The target was a DUF2922 domain-containing protein from Bacillaceae.

Target sequence: MTKQLQLGFRTAEGGSMTLNIDHPVEPANAEQVSLVMDTIIEEEVFFTSTGAPLEKRSARLVERHVEDIELI

Starting antibody Fv, numbered sequentially along each chain: VH: QVQLVQSGAEVKKPGSSVKVSCKASGGNVITLVISWVRQAPGQGLEYLGEVRLGNGKPNYNKKFKGRVTITADKSTSTAYMELSSLRSEDTAVYYCARLNYYGDLPLGVFDYWGQGTMVTVSS VL: DVVMTQSPLSLPVTLGQPASISCRSSQSLLDSYGIYDLNWFQQRPGQSPRRLIYKASRRSSGVPDRFSGSGSGTDFTLKISRVEAEDVGVYYCMQDLQLPYTFGQGTKLEIK

Here is the predicted structure of the unmutated complex.
């Protein structure tokens, strides 16, 4: 039931960074998500071993569904 | 670049209410939260509550719940803080400040402040 | 509520000398994104507060490099390497880990 917004970035030295946001603002539209990603880059909120995020690479909305199958 | 401009000083009698405005220019309305912080003369800073501009959802410091109402007008990018049943100890400078949050992701915290609004409560 | 405790509350400093202000929280300020949600503000006499440090150690734009923040968990420090006359004011730490956001009591820095 819970949706997750997965944001992918390129970092310095050819590296990458993925940020998972558990409580995305709904509805998630491309313009809003792109602006949030630009803000993340500008504010340098996160760092990895290859530095801060430099470029937007991807964004996807992920929802996981689990159904238990009862065994007889 | 964000600017926060507040309404002017107020002089009020005990038992009345006051409503202070904070107009934001710039920023992303989806992530913009306006928080209210007060400072009594010679005292420290005290958080009152906040409102998310995009949906008008408030959060309050429970210490002030019941006396404070914080609202937003998205069309003018303006937040309002109303404090009721005023007492002399409510005499303070009231500041608005920006939070920049996407959901629970912190993108900026009190990086811009309004100029402050002096509210004086006297008989 | 998260309690923020500053020390000292009064800090007289000789011009050109270093200053150090401690802030302790009643619980860890590490959030789910791996960020320490601790901020430092300066309030000069008669002015609005100004953010100096965010995320425990990040200097805000336009803040001189003589200001630095450090710390983790529950213990944080603001340092001024060489105090100047313009640094007079009250310094506050603040946590934004959880509502209500709370401030330390403030540290009044004065030039001797």
């Amino acid at each position: 039931m819970t949706k997750q917004l997965q944001l992918g970035f390129r970092t310095a030295e050819g590296g990458s960074m993925t940020l998972n946001i558990d409580h995305p603002v709904e509805p998630a539209n491309a313009e809003q998500v792109s602006l949030v990603m630009d803000t993340i880059i500008e504010e340098e909120v996160f760092f990895t071993s290859t530095g801060a995020p430099l470029e937007k690479r991807s964004a996807r909305l992920v929802e996981r569904h689990v159904e238990d199958i009862e065994l007889i | 670049q964000v600017q926060l401009v507040q309404s002017g000083a107020e002089v009020k009698k005990p038992g009345s209410s006051v409503k202070v405005s904070c107009k934001a220019s710039g920023g992303n309305v989806i992530t913009l939260v306006i928080s209210w912080v007060r400072q009594a003369p010679g005292q420290g800073l005290e958080y009152l509550g906040e409102v998310r501009l995009g949906n008008g959802k408030p959060n309050y410091n429970k210490k002030f719940k019941g006396r404070v109402t914080i609202t937003a007008d998205k069309s003018t990018s303006t937040a309002y803080m109303e404090l009721s049943s005023l007492r002399s100890e409510d005499t303070a400078v009231y500041y608005c400040a920006r939070l920049n949050y996407y959901g629970d992701l912190p993108l900026g915290v009190f990086d811009y402040w309004g100029q402050g609004t002096m509210v004086t409560v006297s008989s | 509520d998260v309690v923020m405790t500053q020390s000292p509350l009064s800090l007289p400093v000789t011009l050109g000398q270093p200053a150090s202000i401690s802030c302790r929280s009643s619980q860890s300020l590490l959030d789910s994104y791996g960020i320490y949600d601790l901020n430092w503000f300066q309030q000069r006499p008669g002015q609005s507060p100004r953010r100096l440090i965010y995320k425990a150690s990040r200097r805000s734009s336009g803040v001189p490099d003589r200001f630095s923040g450090s710390g983790s968990g529950t213990d944080f420090t603001l340092k001024i390497s060489r105090v100047e006359a313009e640094d007079v004011g009250v310094y506050y730490c603040m946590q934004d880990l959880q509502l209500p956001y709370t401030f330390g009591q403030g540290t009044k820095l004065e030039i001797k």

All structures and changes in binding described here were computed, and none was checked by experiment.

Round 1 made the substitution VH Leu107→His in CDR-H3. The starting antibody could not be placed reliably on the target, so the leucine had no known partners. With histidine, the binder was predicted to bind less tightly. Its placement was also uncertain, leaving no contacts to explain the decline, and the starting design remained the parent sequence.

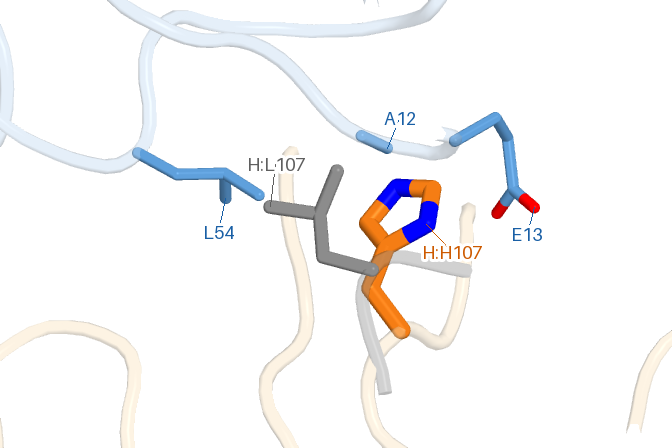
VH Leu107→His near target Ala12, Glu13 and Leu54, with the old binder overlaid on the new pose (old side chain gray, new one orange, target residues blue). Throughout, dashed lines are the polar contacts of just the one model drawn; the discussion ignores those that don't recur across predictions.

Round 2 paired VH Asn28→Trp in CDR-H1 with VL Arg58→Lys in CDR-L2. Neither original residue had assignable contacts. The complex was expected to form about as readily as before. Adding a large aromatic ring and exchanging one positive side chain for another still gave no dependable binding mode, and neither substitution was kept.

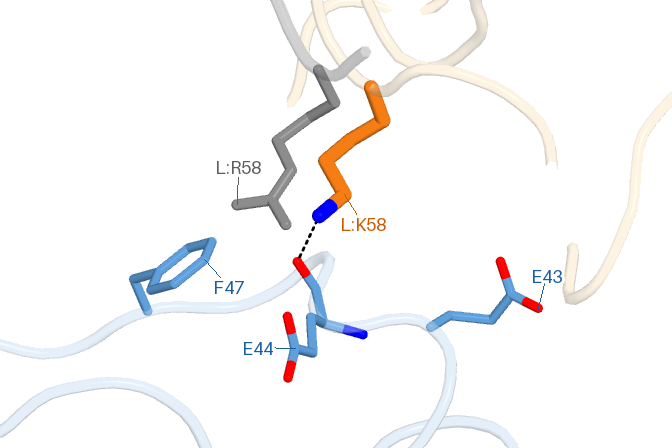
VL Arg58→Lys with target Glu43, Glu44 and Phe47.

Round 3 combined VH Gly108→Lys in CDR-H3 with VL Tyr54→Lys in the framework, again at positions without known partners. The prediction was a large improvement on the parent sequence, and both substitutions were carried forward.

The binder now had a well-defined position on the target. VH Lys108 lay against target Glu43, while VL Lys54 formed a salt bridge with that glutamate, hydrogen-bonded to its backbone and touched target Val45. Positive charge probably suited the target's acidic run from Glu42 to Glu44, where a helix gives way to a loop, although the contributions of the two lysines could not be separated.

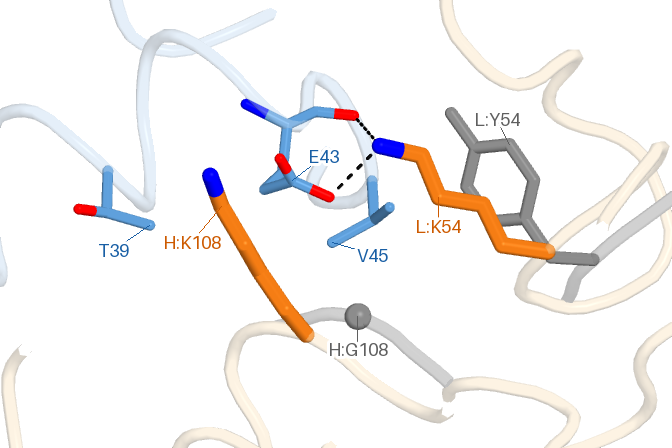
VL Tyr54→Lys and VH Gly108→Lys with target Thr39, Glu43 and Val45.

Round 4 tried VH Val29→Ile in CDR-H1 and VL Ile35→Gln in CDR-L1. The valine had no consistent contact, and the isoleucine rested on target Phe46. Modelled binding moved neither up nor down to any real extent, so the parent sequence stood.

VH Ile29 reached Glu31, Gln32 and Leu35 on the target helix, with a hydrogen bond from its backbone to target Gln32. VL Gln35 stayed against target Phe46 and bonded to the backbone of target Val45. These extra contacts brought no evident gain, perhaps because polar groups must give up bonds with water to form new ones.

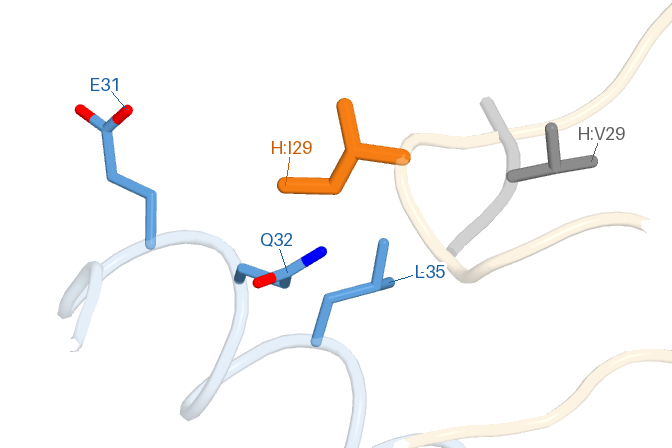
VH Val29→Ile with target Glu31, Gln32 and Leu35.

Round 5 introduced VH Asp104→Gly and VH Pro106→Lys in CDR-H3. The aspartate lay against target Asp22 and shared a backbone-to-backbone hydrogen bond with it despite their like charges, while the proline had no regular partner. With these substitutions, the binder was predicted to bind far less tightly, and both were dropped. The variant had no reliable placement. Gaining a glycine and losing a proline may have loosened the loop more than this parent sequence could tolerate.

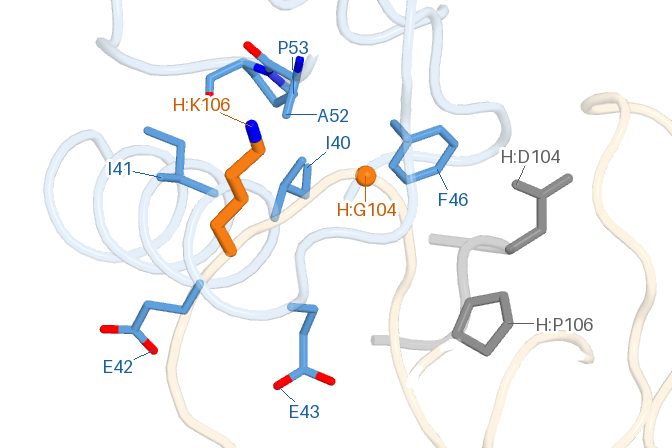
VH Asp104→Gly and VH Pro106→Lys overlaid on the earlier pose, with target residues including Ile40, Glu42, Glu43 and Phe46.

Round 6 tested VH Asp104→Gly alone, removing the side chain beside target Asp22. The complex was expected to form much less readily, and the parent sequence was retained. The binding mode again became uncertain, so glycine was enough to cause the loss in this background. Since glycine can still make backbone hydrogen bonds, the cause may have been greater flexibility or lost side-chain packing.

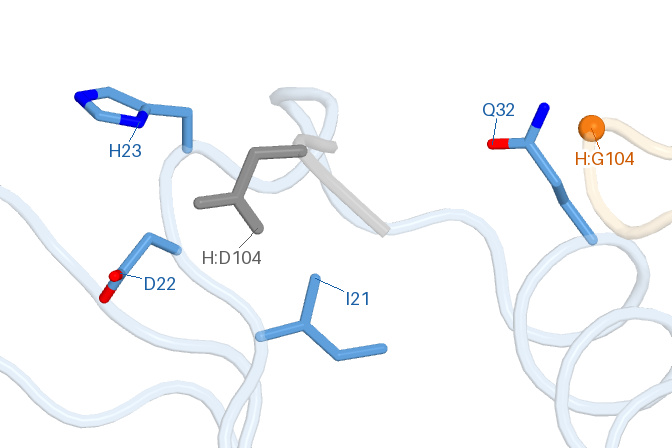
VH Asp104→Gly overlaid on the earlier pose, with target Ile21, Asp22, His23 and Gln32.

Round 7 joined VH Asp104→Gly, opposite target Asp22, to VL Tyr33→Leu in CDR-L1, where the tyrosine touched target Leu19 and Phe46. The computed result was a large regression, and the pair was discarded. No trustworthy contacts could be assigned. Because the glycine alone had already caused a large drop, the round said little about the leucine.

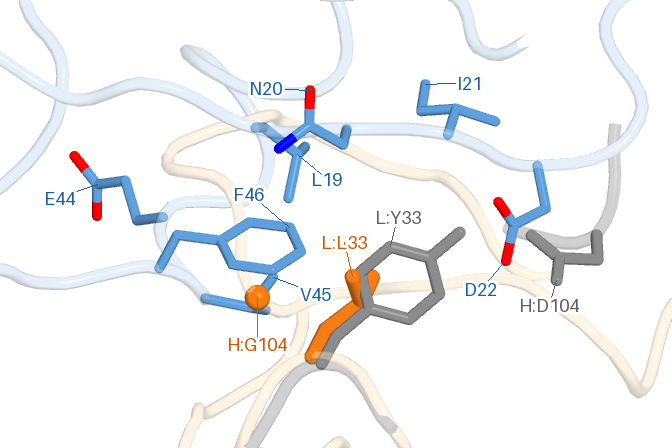
VL Tyr33→Leu and VH Asp104→Gly overlaid on the earlier pose, with target residues including Leu19, Asp22 and Phe46.

Round 8 made VH Tyr102→His and VH Asp104→Arg. The tyrosine nestled among target Leu5, Ile21, Pro24, Val25, Gln32 and Val36 and hydrogen-bonded to the Val25 backbone, and the aspartate paired with target Asp22. Predicted binding moved sharply downward, and neither substitution was kept.

The variant could not be positioned with confidence, even though arginine offered a charge complementary to target Asp22. The smaller, more polar histidine may have filled the tyrosine's largely hydrophobic site poorly, but either substitution could have been responsible.

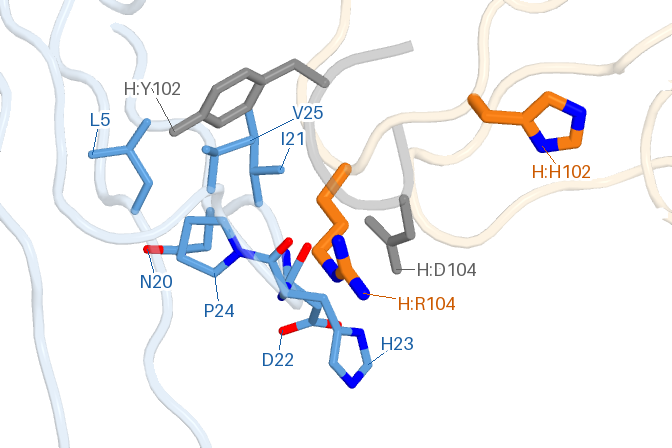
VH Tyr102→His and VH Asp104→Arg overlaid on the earlier pose, with target Leu5 and Asn20 through Val25.

Round 9 combined VH Val29→Ile with VH Gly54→Asp in CDR-H2. Neither original residue consistently touched the target. With the pair, the binder was predicted to bind more tightly, and it became the parent sequence.

VH Ile29 met target Glu31 and Gln32 and bonded to the latter through its backbone. VH Asp54 found no regular partner, and VH Leu105 lost contact with target Phe46. The larger isoleucine plausibly fitted the helix better, but it had brought no net gain in round 4, so an indirect effect of the aspartate could not be excluded.

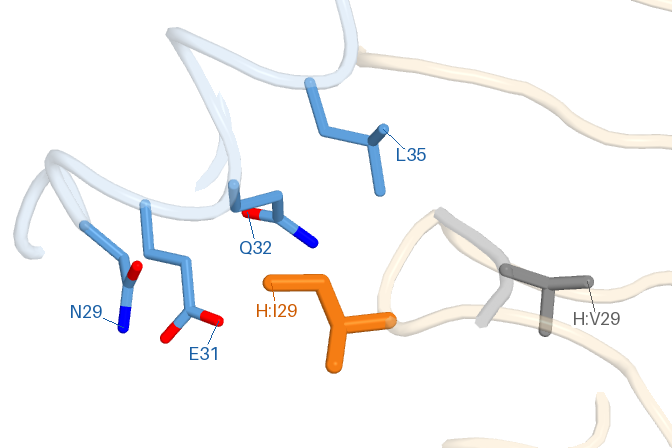
VH Val29→Ile with target Asn29, Glu31, Gln32 and Leu35, the old binder overlaid on the new pose.

Round 10 tested VL Arg58→Gln. The arginine formed a salt bridge with target Glu44, hydrogen-bonded to its backbone and also lay against target Val45 and Phe47. The complex was expected to form less readily, so the arginine stayed. Glutamine kept only the contact with target Phe47, suggesting that this acidic loop was better served by a long, positive side chain.

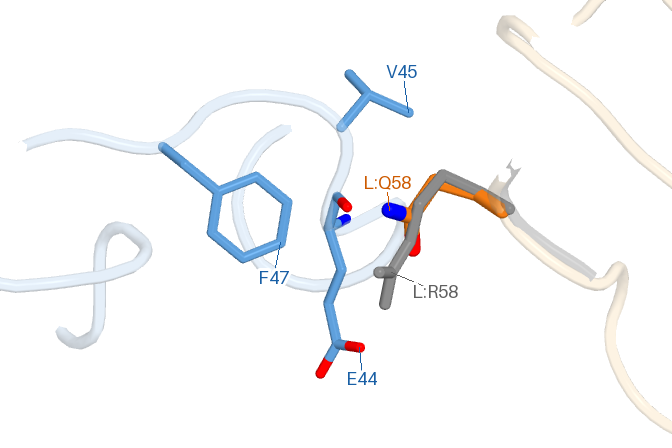
VL Arg58→Gln with target Glu44, Val45 and Phe47.

Round 11 brought together VH Asn100→Leu, VH Asp104→Gly, VH Pro106→Lys and VL Ile35→Gln. The asparagine and proline had no persistent contacts, the aspartate touched and hydrogen-bonded to target Asp22 and His23, and the isoleucine touched target Phe46. The prediction was an improvement on the parent sequence, and all four were adopted.

VH Gly104 preserved the backbone bond to target Asp22 without placing a negative charge beside it. VL Gln35 bonded to the backbone of target Val45 and touched both that residue and Phe46, while VH Leu100 and VH Lys106 had no stable partners. Relief of repulsion may have paid off once other substitutions supported the interface. The contacts did not settle why a glycine so costly in round 6 was now tolerated, and no single substitution could take the credit.

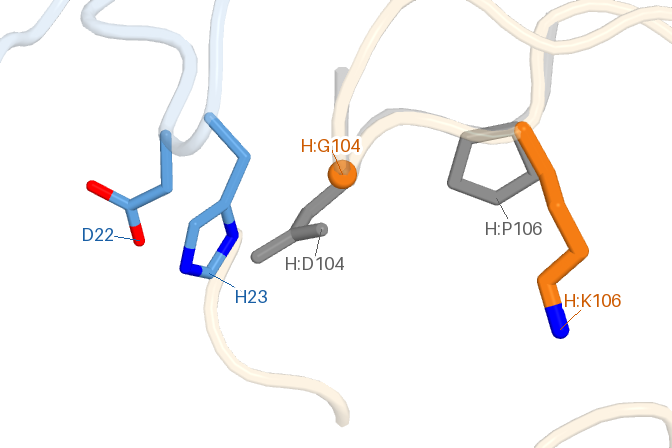
VH Asp104→Gly and VH Pro106→Lys with target Asp22 and His23.

Round 12 made VH Ile29→Tyr, VL Tyr33→Arg, VL Gln35→Asn and VL Arg58→Lys. On the target, the isoleucine had engaged Glu31 and Gln32, the tyrosine Leu19 and Phe46, the glutamine Val45 and Phe46, and the arginine Glu44, Val45 and Phe47. Modelled binding fell steeply, and the set was rejected.

VH Tyr29 had no lasting hold on the helix. VL Arg33 kept target Phe46 and bonded to the target Asn20 backbone but lost Leu19, and VL Asn35 retained only its hydrogen bond. VL Lys58 touched target Glu44 and Val45 without a salt bridge. Elsewhere, VH Leu105 regained target Phe46 and VH Leu107 lost target Ile40. Several losses probably added up.

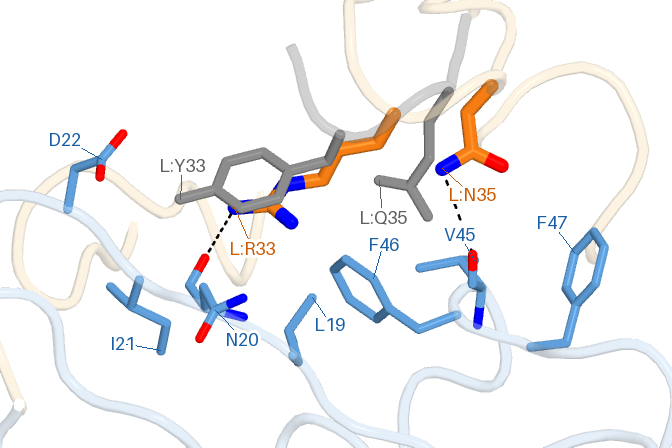
VL Tyr33→Arg and VL Gln35→Asn with target residues including Leu19, Asn20, Val45 and Phe46.

Round 13 tested VL Tyr33→Val, replacing the ring that spanned target Leu19 and Phe46. With valine, the binder was predicted to bind less tightly, and the tyrosine was retained. The valine made no consistent contact, and VL Gln35 also lost target Phe46, although VH Lys108 picked up target Thr39. Valine is hydrophobic but was probably too short to reach this patch.

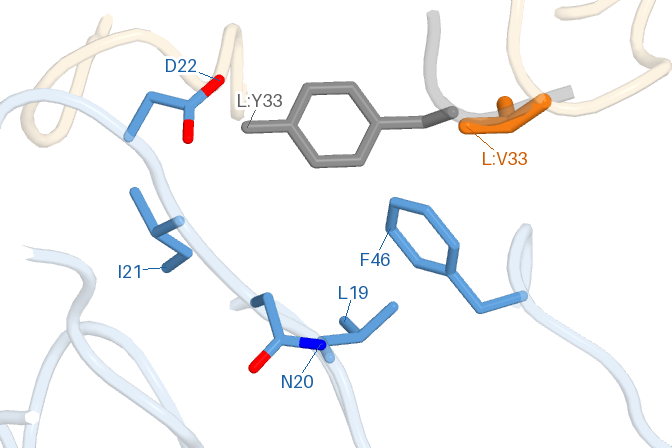
VL Tyr33→Val with target Leu19 through Asp22 and Phe46.

Round 14 made VH Gly103→Arg in CDR-H3, where the glycine only grazed target Asp22, His23 and Val25. The complex was expected to form far less readily, so the glycine stayed.

Arginine reached target Ile21 and Pro24, but VH Tyr102 lost its contact with that proline and its bond to the target Val25 backbone. VH Gly104 also lost its backbone bond to target Asp22. The lack of a side chain had probably let the loop lie close enough for both neighbors to engage.

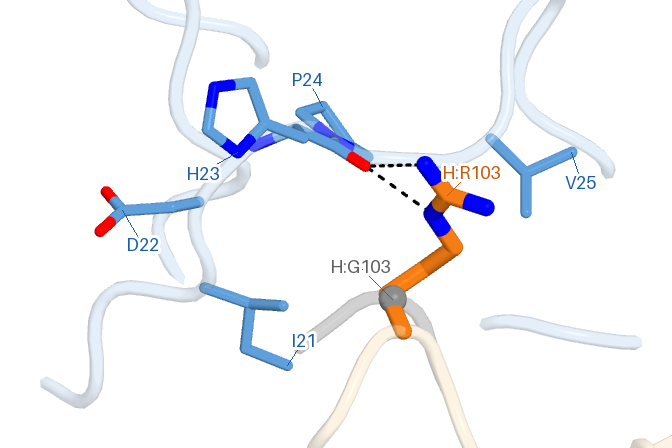
VH Gly103→Arg with target Ile21 through Val25.

Round 15 tried VH Gly104→Asn. The glycine's only interaction was its backbone hydrogen bond with target Asp22. The computed result was an improvement, and the variant became the parent sequence.

Asparagine kept that bond, rested against target Asp22 and added hydrogen bonds to its backbone and side chain. VH Leu105 regained target Phe46, while VH Asn28 lost its packing with target Leu35 and VL Gln35 its packing with target Val45. A neutral amide likely suited the site because it offered aspartate's shape and a hydrogen-bond donor without the repulsion.

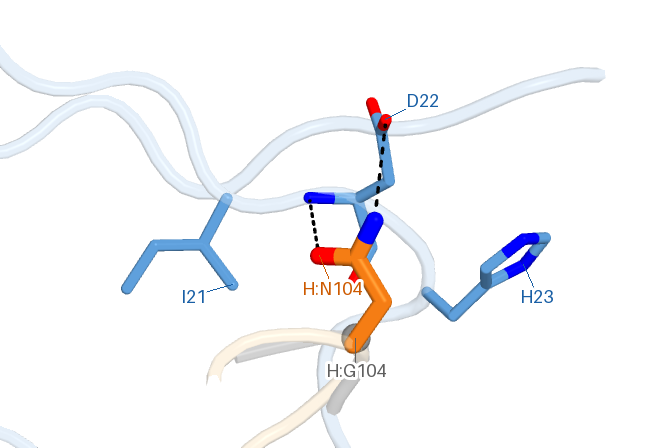
VH Gly104→Asn with target Ile21, Asp22 and His23.

Round 16 combined VH Ile29→Val, VH Asn104→Asp, VL Gln35→Met and VL Lys54→Tyr. On the target, the isoleucine had contacted Glu31, Gln32 and Leu35, the asparagine Asp22, the glutamine Val45 and Phe46, and the lysine Glu43 and Val45. Predicted binding moved downward, and none was adopted.

VH Val29 no longer reached target Glu31, and VH Asp104 restored the like charge beside target Asp22. VL Met35 packed without the hydrogen bond, and VL Tyr54 hydrogen-bonded to target Glu43 but could not form a salt bridge. VH Leu105 and VL Arg58 lost target Phe46 and Phe47, respectively. Poorer charge matching was a plausible cause, though no substitution was isolated.

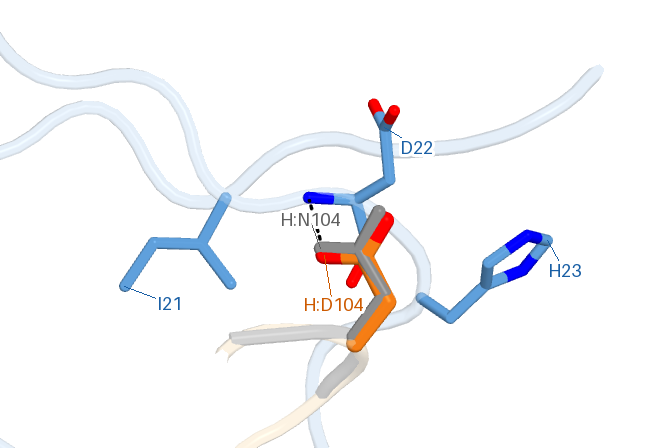
VH Asn104→Asp with target Ile21, Asp22 and His23.

The best design was the one from round 15: VH: QVQLVQSGAEVKKPGSSVKVSCKASGGNIITLVISWVRQAPGQGLEYLGEVRLDNGKPNYNKKFKGRVTITADKSTSTAYMELSSLRSEDTAVYYCARLLYYGNLKLKVFDYWGQGTMVTVSS VL: DVVMTQSPLSLPVTLGQPASISCRSSQSLLDSYGQYDLNWFQQRPGQSPRRLIKKASRRSSGVPDRFSGSGSGTDFTLKISRVEAEDVGVYYCMQDLQLPYTFGQGTKLEIK

It carried VH Val29→Ile, Gly54→Asp, Asn100→Leu, Asp104→Asn, Pro106→Lys and Gly108→Lys, together with VL Ile35→Gln and Tyr54→Lys. Its interface was modelled with confidence, and its predicted binding was far better than that of the starting design.

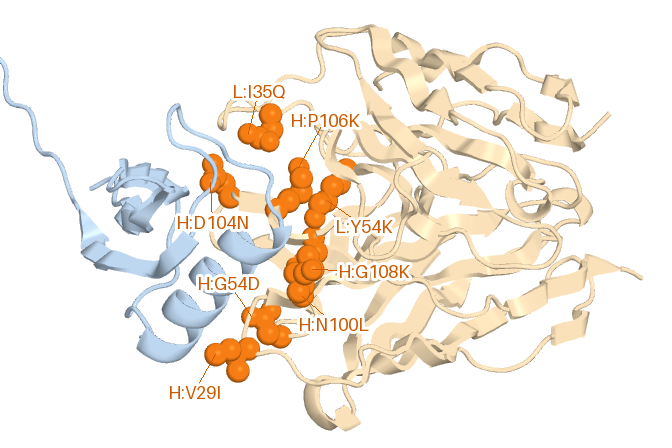
The whole final complex, with the target in pale blue, the binder in pale orange and the side chains that differ from the start as orange spheres.

Overall, the predictions favored positive side chains facing target Glu42 to Glu44. These were lysines at VH 108 and VL 54, both salt-bridged in the final model, and arginine at VL 58. Along target Ile21 to Val25, they favored an aromatic VH Tyr102, a compact VH Gly103 and a neutral hydrogen-bonding VH Asn104. Target Leu19 and Phe46 were best matched by the large ring of VL Tyr33. Hydrophobic VH Ile29, Ile30, Leu105 and Leu107 covered the target helix and its surroundings, and VL Gln35 bonded to the target Val45 backbone, though their individual contributions were less certain.

The predictions disfavored bulk at VH 103, a short side chain at VL 33, loss of charge at VL 58 and, in the starting background, histidine at VH 107. At VH 104, aspartate brought a like charge close to the target, while glycine was tolerated only alongside other substitutions, which left asparagine as the best-supported choice.